# Fitting a minibinder to ribosomal protein S5-alanine N-acetyltransferase

The binder covers a largely hydrophobic surface of helices and strands, edged with charged residues, on ribosomal protein S5-alanine N-acetyltransferase from Enterobacteriaceae. Its 66 residues supply a short strand, two helices and their connecting loops.

Target sequence: MMSLWDALRMNMMISYQELVRTFLNEFHKQGSAFYFGLFDPDEKEIIGVANFSNVVRGSFHACYLGYSIGQKWQGKGLMFEALTAAIRYMQRTQHIHRIMANYMPHNKRSGDLLARLGFEKEGYAKDYLLIDGQWRDHVLTALTTPDWTPGR

Starting binder: RRVRVLPLARDPDEPEDPDDTEERRIARALEVMKGADEGLDDFSAGAGMLRMFRDFYRALRRALGR

Co-folded model of the target and the binder:
């Protein structure tokens, strides 16, 4: 399968919009990631992003949650509202059983948000991600779906 | 609702939503990628996927001459 990066290298004349479309469709078609943009009600301004990645089925039915919110939108409960909706979609429509979300220990706002959403701490990963040139520790959390049922 | 949670891609077999066309989804995706490049990620968890968006956007800009 030709990756999007291979497409960029081989087809430099492809329009900007076509490359973005290929990128989004490739991950969605595989069912391995789900991306959400978070916007104000008029869809004029981006507030943040949420994504569910590394979706694995079989006996796992699990994925990882990542999110970010712009500084001017912080502290207003917007991410809680957004993630409540996105998680429900993943649980009910995508039949995900387990959502993992990992955060850097100093990030108390993320820790508090995940706890409010029902995530439970499961561990601590040393040197988990390379962020800004340094390997960063993460607190490991997960949320499981009560009364989970398989999809079709 | 104070926030709209909008998917950036749809199942190709889904009927077209007249209120959420492919053109609109592509525009939203570009705004997300631009936001990631501009430092949207100053409160996050699981930053790996946001980094992938940023790297993709930067590659697109380089390929198209900025």
């Amino acid at each position: 399968m030709m990756s999007l990066w291979d497409a960029l290298r081989m087809n430099m004349m492809i329009s900007y919009q076509e490359l973005v479309r290929t990128f989004l469709n490739e991950f969605h078609k595989q069912g391995s990631a789900f991306y959400f943009g978070l916007f104000d009600p008029d869809e004029k301004e981006i507030i943040g992003v949420a994504n569910f990645s590394n979706v694995v089925r079989g006996s796992f039915h699990a994925c990882y949650l990542g999110y970010s919110i712009g500084q001017k939108w912080q502290g207003k409960g917007l991410m809680f509202e957004a993630l409540t909706a996105a998680i429900r979609y993943m649980q009910r429509t995508q039949h995900i059983h387990r959502i993992m979300a990992n955060y850097m220990p100093h990030n108390k706002r993320s820790g508090d948000l995940l706890a409010r959403l029902g995530f439970e701490k499961e561990g601590y990963a040393k040197d988990y991600l390379l962020i800004d040139g340094q390997w960063r520790d993460h607190v490991l959390t997960a949320l499981t779906t009560p009364d989970w049922t398989p999809g079709r | 609702r104070r926030v709209r949670v909008l998917p950036l891609a749809r199942d190709p077999d889904e009927p077209e939503d007249p209120d959420d066309t492919e053109e609109r989804r592509i525009a939203r995706a570009l705004e997300v990628m631009k936001g990631a490049d501009e430092g949207l990620d100053d409160f996050s968890a699981g930053a790996g996927m946001l980094r992938m968006f940023r790297d993709f956007y930067r590659a697109l800009r380089r390929a198209l001459g900025r």

No affinity measurements underlie this account; structures and outcomes alike are computed. Each variant is built on, and compared with, the baseline, the best design so far. Replacements are always in the binder.

## 1. D11P

Asp11, in the loop after the binder's strand, hydrogen-bonds through its backbone to target His28. If D11P is introduced, binding is predicted to improve. Pro11 bonds instead to target Arg21, again through the backbone, and binder Asp42 gains a salt bridge with target Arg109. Proline's ring may hold the loop in a useful shape. D11P joins the baseline.

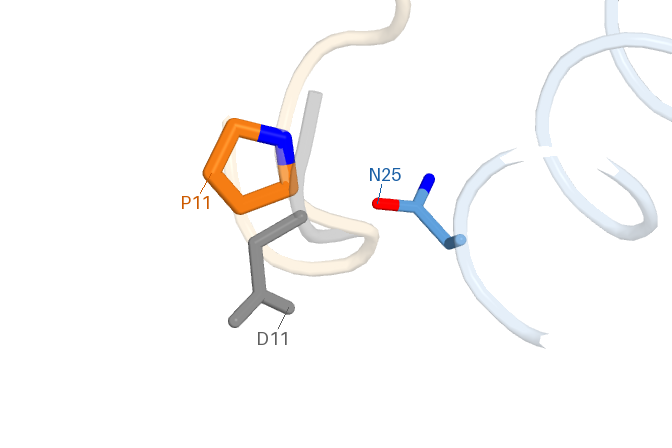
D11P near target Asn25, with the old side chain gray, the new one orange and the target blue. The close-ups each come from a single predicted structure, whose polar contacts are dashed; some don't hold up in repeat predictions, and the text doesn't count them.

## 2. V3E, E38K and Y57K

Loop residue Val3 sits against target Leu38, Glu81 and Ala82. In the first helix Glu38 grazes target Ile131 and Asp132, and in the second Tyr57 rests on target Tyr16. What these replacements produce is much weaker predicted binding, with no reliable placement of the binder. A carboxylate beside target Glu81 is one plausible cause, though the changes cannot be separated. The baseline stands.

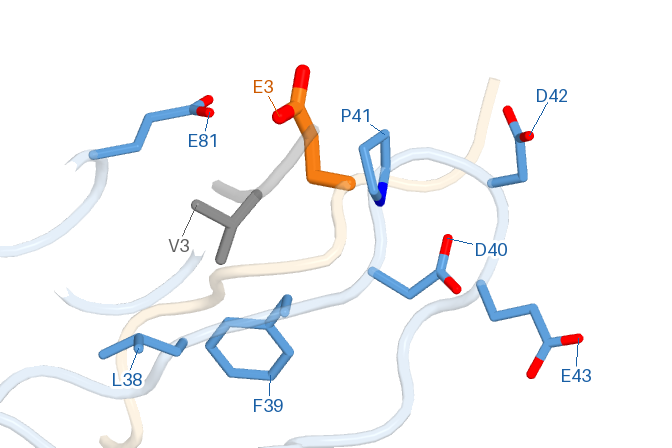
V3E with target Leu38, Phe39 and Glu81.

## 3. L6N, S44Q and G48L

Leu6, in the strand, pairs its backbone with target Gly37 and leans on target Phe39. In the loop between the helices, Ser44 meets target Ser68, Asn107 and Ser110, while Gly48 brushes target Leu129. In this model, the replacements appear to leave the binder far worse at binding. Its position becomes uncertain, so no contacts explain the loss. Asparagine may cover Phe39 poorly, or the loop may resist larger residues. None is kept.

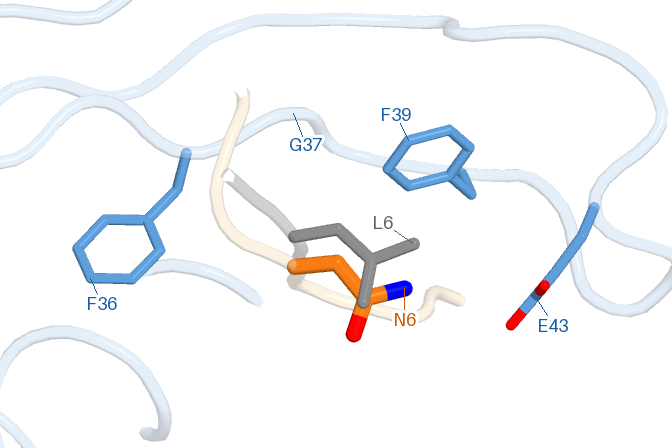
L6N beside target Phe36, Gly37 and Phe39.

## 4. G46T

Gly46, in that same loop, makes a backbone hydrogen bond with the main chain of target Asn102. If G46T is introduced, binding is expected to weaken. The bond disappears, and Thr46 only skims target Gly66, Tyr67 and Asn102. The loop probably benefits from glycine's small size or backbone freedom, and Gly46 stays.

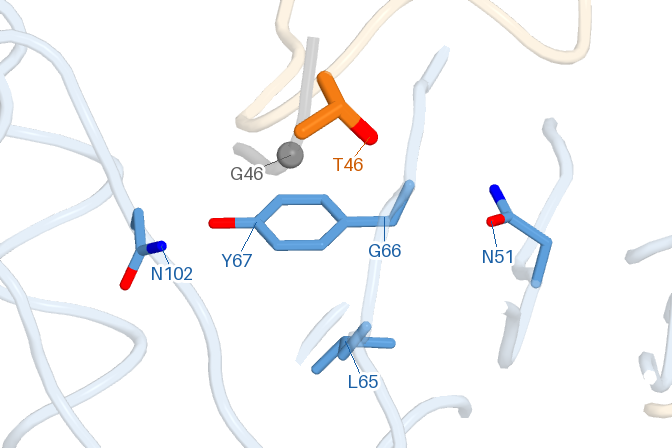
G46T with target Gly66, Tyr67 and Asn102.

## 5. R1L, D41R and A47G

Terminal Arg1 lies loosely by target Pro41 and Glu81. Between the helices, Asp41 bonds through its backbone to target Asn107, and Ala47 grazes target Asn102, Leu129 and Ile131. What this trio produces is weaker modelled binding. Leu1 settles against Glu81, but Arg41 loses the hydrogen bond and Gly47 makes little contact. A less firmly held loop could be responsible. The baseline is unchanged.

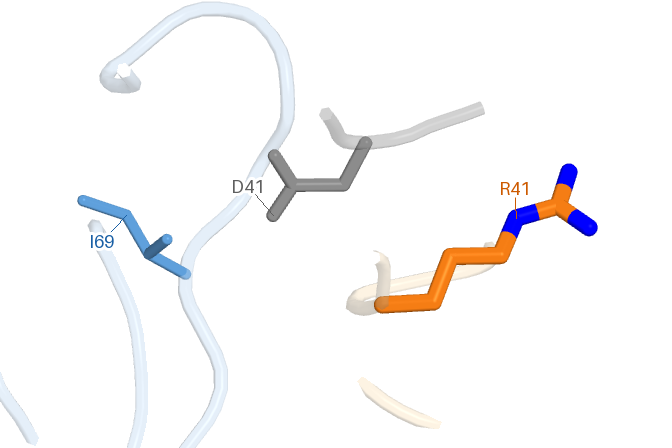
D41R near target Ile69.

## 6. V32I, F53Y and L64F

Val32, in the first helix, touches target Ile47 and Gly70. In the second, Phe53 meets target Tyr35, and Leu64 meets target Tyr16 and Leu19. In this model, the three replacements appear to make binding much worse. Ile32 finds target Gly37, Ile46 and Val49, and Phe64 reaches target Leu8, but Tyr53 hardly engages Tyr35. The added bulk or the hydroxyl may disturb how the helices sit. All are dropped.

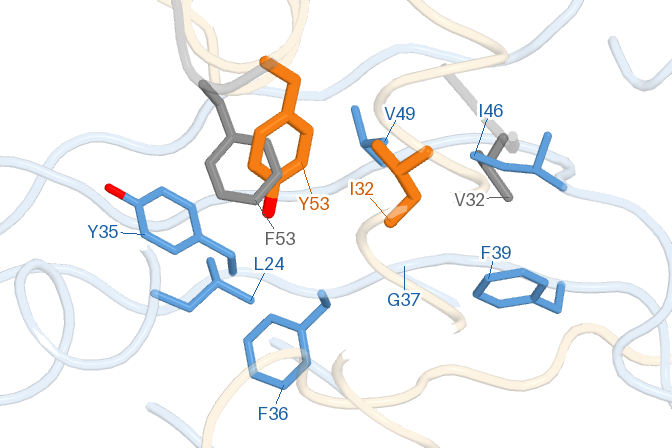
V32I and F53Y with target Leu24, Tyr35, Ile46 and Val49.

## 7. P11W

Pro11 holds its backbone hydrogen bond to target Arg21. If P11W is introduced, predicted binding weakens. Trp11 keeps the bond and reaches target Phe39 and Ile46, but the binder shifts, and its Phe53 leaves target Tyr35. Since both aspartate and tryptophan fare worse here, proline's constraint on the loop seems more valuable than extra contact. Pro11 remains.

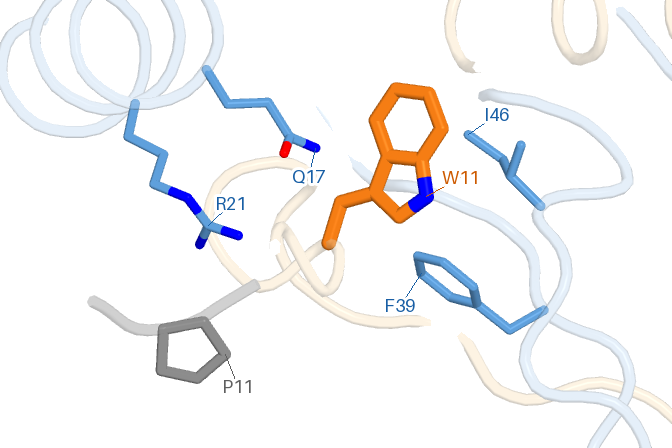
P11W with target Arg21, Phe39 and Ile46.

## 8. G35A, F43D and M49F

Gly35, in the first helix, has no consistent partner. Phe43, in the following loop, lies against target Gln74 and Arg109, and Met49, just before the second helix, touches target Tyr64. What this combination produces is tighter predicted binding. Ala35 contacts target Ile46, the Asp43 backbone bonds to target Ser68, and Phe49 nestles against target Tyr35, Val49 and Asn51. Alanine favors a helix and phenylalanine suits this largely nonpolar patch, but no single replacement can be credited. All three enter the baseline.

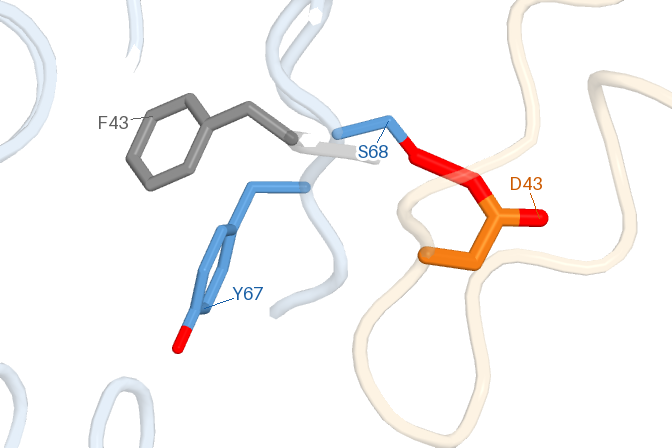
F43D beside target Tyr67 and Ser68.

## 9. R24Q

Arg24, in the first helix, forms a salt bridge with target Glu43. In this model, R24Q appears to leave the binder worse at binding. Neutral Gln24 finds no lasting partner, and binder Arg28 loses its own bridge to Glu43. Positive charge probably anchors this stretch of helix to the glutamate. Arg24 is retained.

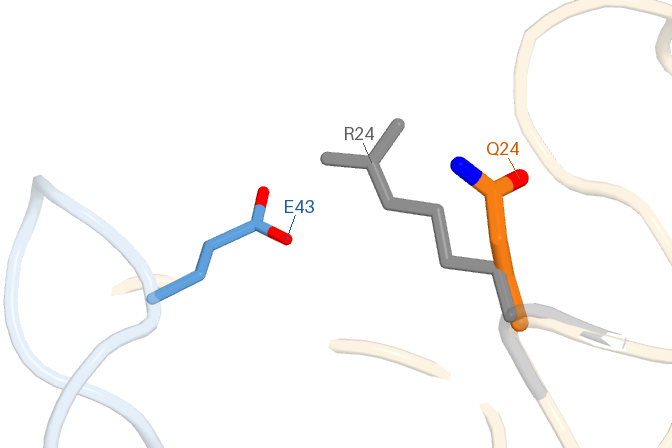
R24Q and target Glu43.

## 10. F56L

Phe56, in the second helix, lies across target Leu19, Val20 and Phe23. If F56L is introduced, binding is predicted to weaken sharply. Of these partners, Leu56 reaches only Phe23. Leucine is also hydrophobic, so the likely shortfall is size and shape: the broad ring spans a patch that leucine cannot. The baseline keeps Phe56.

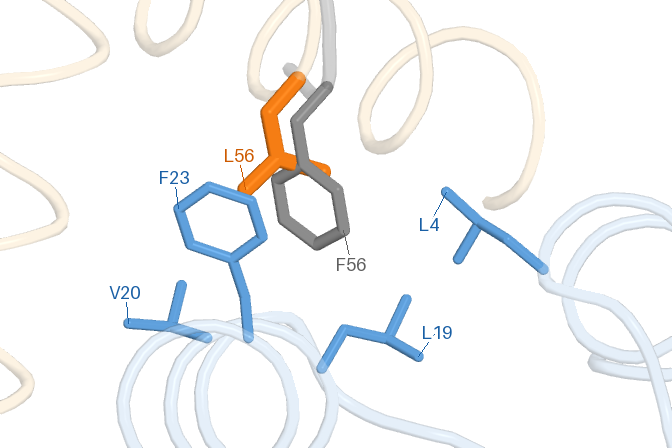
F56L against target Leu19, Val20 and Phe23.

## 11. E23F, R24Q and M33R

Along the first helix, Glu23 has no regular partner, Arg24 pairs with target Glu43, and Met33 rests on target Val20 and Phe23. What these replacements produce is far weaker computed binding, and the binder cannot be placed with confidence. R24Q is already unfavorable alone, and arginine at 33 would bring charge onto a nonpolar surface, perhaps deepening the loss. The variant is discarded.

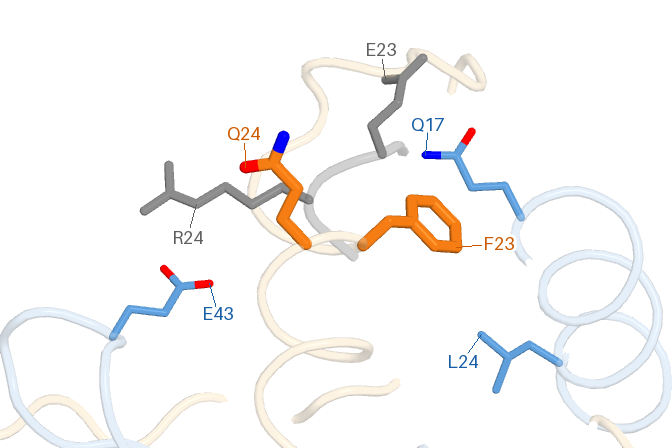
E23F and R24Q with target Gln17, Leu24 and Glu43.

## 12. A27R

Ala27, also in the first helix, makes no sustained contact with the target. In this model, A27R appears to leave the binder no better or worse at binding. Arg27 is equally unengaged, which suggests that added charge achieves little without a partner. The baseline keeps alanine.

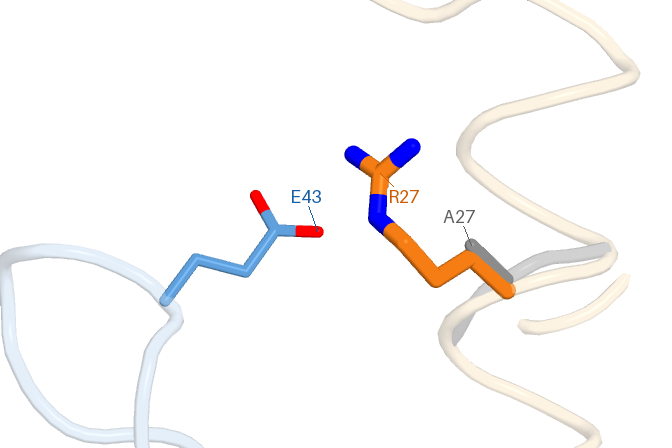
A27R and target Glu43.

## 13. E14K, F53L and L60Y

Loop residue Glu14 hydrogen-bonds to target Tyr89. In the second helix, Phe53 contacts target Phe23 and Leu24, and Leu60 contacts target Tyr16 and Leu19. If these replacements are introduced, binding is expected to weaken greatly. Lys14 and Leu53 both lose steady contact, and Tyr60 retains only Tyr16. The loss of a polar anchor and of hydrophobic packing could each contribute. None carries forward.

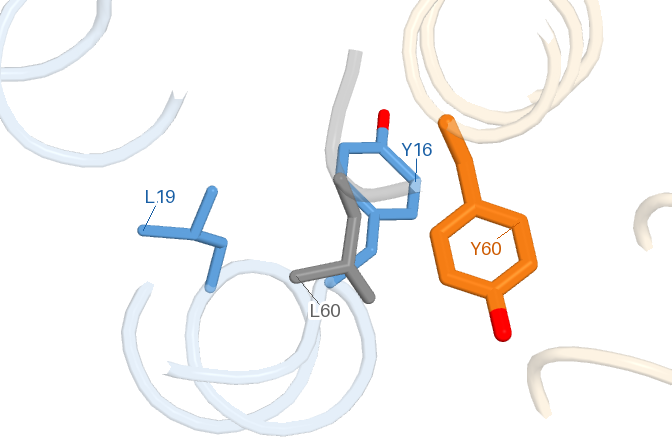
L60Y with target Tyr16 and Leu19.

## 14. A9F, A27R and S44V

Ala9, just past the strand, touches target His28, while Ala27 remains unengaged. Ser44 lies against target Tyr67 and hydrogen-bonds to its backbone. What this set produces is tighter modelled binding. Phe9 spreads over target Leu24, Phe27, His28 and Tyr35, a mostly aromatic patch well suited to a ring. Val44 keeps the packing and main-chain pairing with Tyr67. Arg27, neutral in effect on its own, still has no partner and is probably a passenger. All three join the baseline.

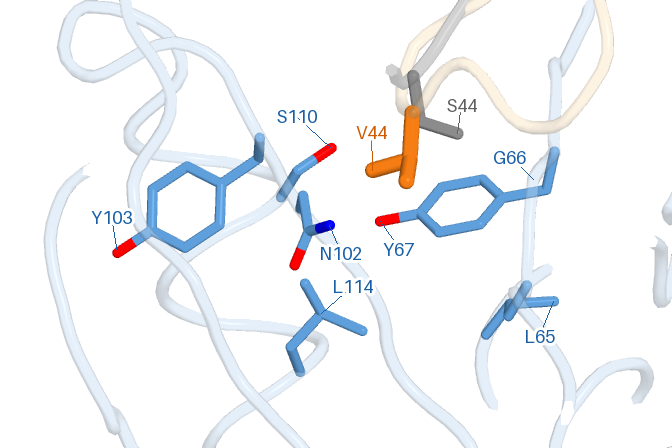
S44V among target Tyr67, Tyr103, Ser110 and Leu114.

## 15. V44S

Val44 packs against target Tyr67 and pairs with its main chain. In this model, V44S appears to leave the binder worse at binding, so valine makes a contribution of its own. Ser44 still touches Tyr67 and bonds to its backbone, but the main-chain pairing is gone. Serine managed that pairing in the previous baseline, so valine may simply steady it, being branched and inclined to an extended conformation. Val44 stays.

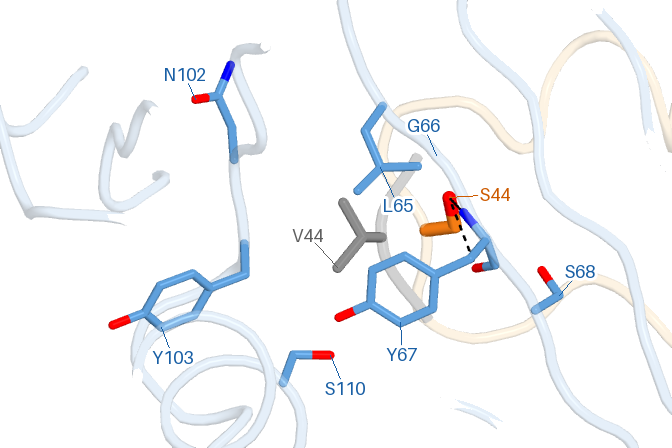
V44S with target Gly66, Tyr67 and Ser68.

## 16. R2Y, D41Y and G46W

Arg2, ahead of the strand, forms a salt bridge with target Glu81, bonds to the backbone of target Lys76 and touches target Leu78. Between the helices, the Asp41 backbone bonds to target Ser68, and Gly46 now only skirts target Asn51, Ser53, Leu65 and Gly66. If these replacements are introduced, predicted binding weakens. Tyr41 keeps its bond and Trp46 reaches target Asn54, Tyr64, Tyr128 and Leu129, but Tyr2 retains only a backbone bond to Glu81. Binder Phe9 also slips off target Leu24 and Phe27. The losses apparently outweigh the new packing, and the baseline holds.

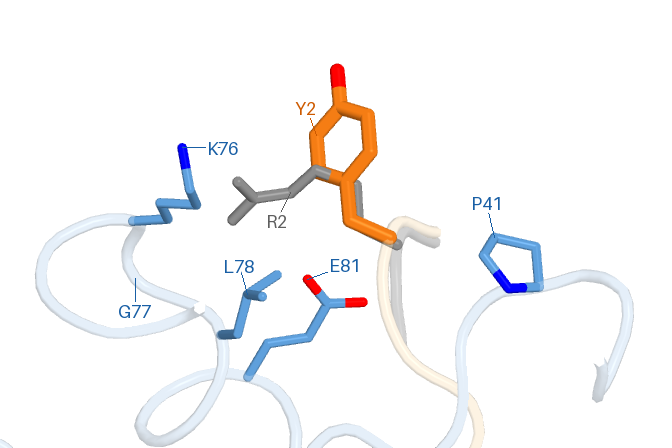
R2Y with target Lys76, Leu78 and Glu81.

## What this target wants from a binder

The best design is variant 14, carrying A9F, D11P, A27R, G35A, F43D, S44V and M49F. Its interface is confidently modelled, and it is predicted to bind far better than the start.

Final binder: RRVRVLPLFRPPDEPEDPDDTEERRIRRALEVMKAADEGLDDDVAGAGFLRMFRDFYRALRRALGR

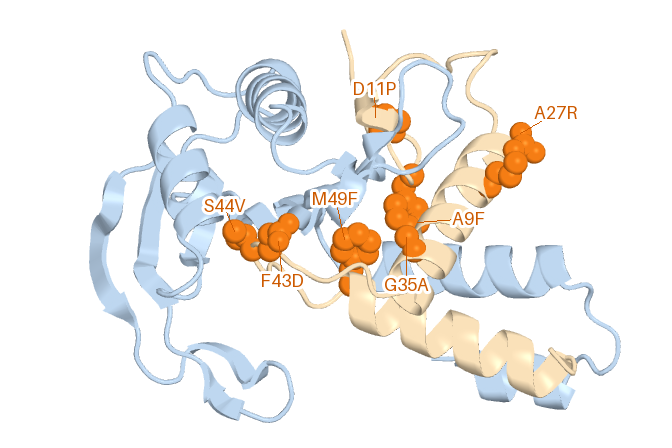
The final complex, with the target pale blue, the binder pale orange and side chains that differ from the start as orange spheres.

The predictions favor a binder whose strand pairs with target Tyr35, Gly37 and Phe39, with nonpolar side chains at Val3 and Leu6, and whose helices cover the hydrophobic face from target Tyr16 to Phe27. There, binder Phe56 has the clearest case for an aromatic ring. Binder Phe9, Met33, Phe49, Phe53 and Leu60 also look well matched, though they were changed only in groups.

At the edges, the models favor arginine at binder position 24 against target Glu43, and probably at position 2 against target Glu81. In the binder's loops they prefer proline at 11, valine at 44 and glycine at 46. They argue against shrinking Phe56, removing a paired charge or, less directly, putting charge on the nonpolar patches. Bulk that gains contacts while displacing the rest of the binder is also best avoided.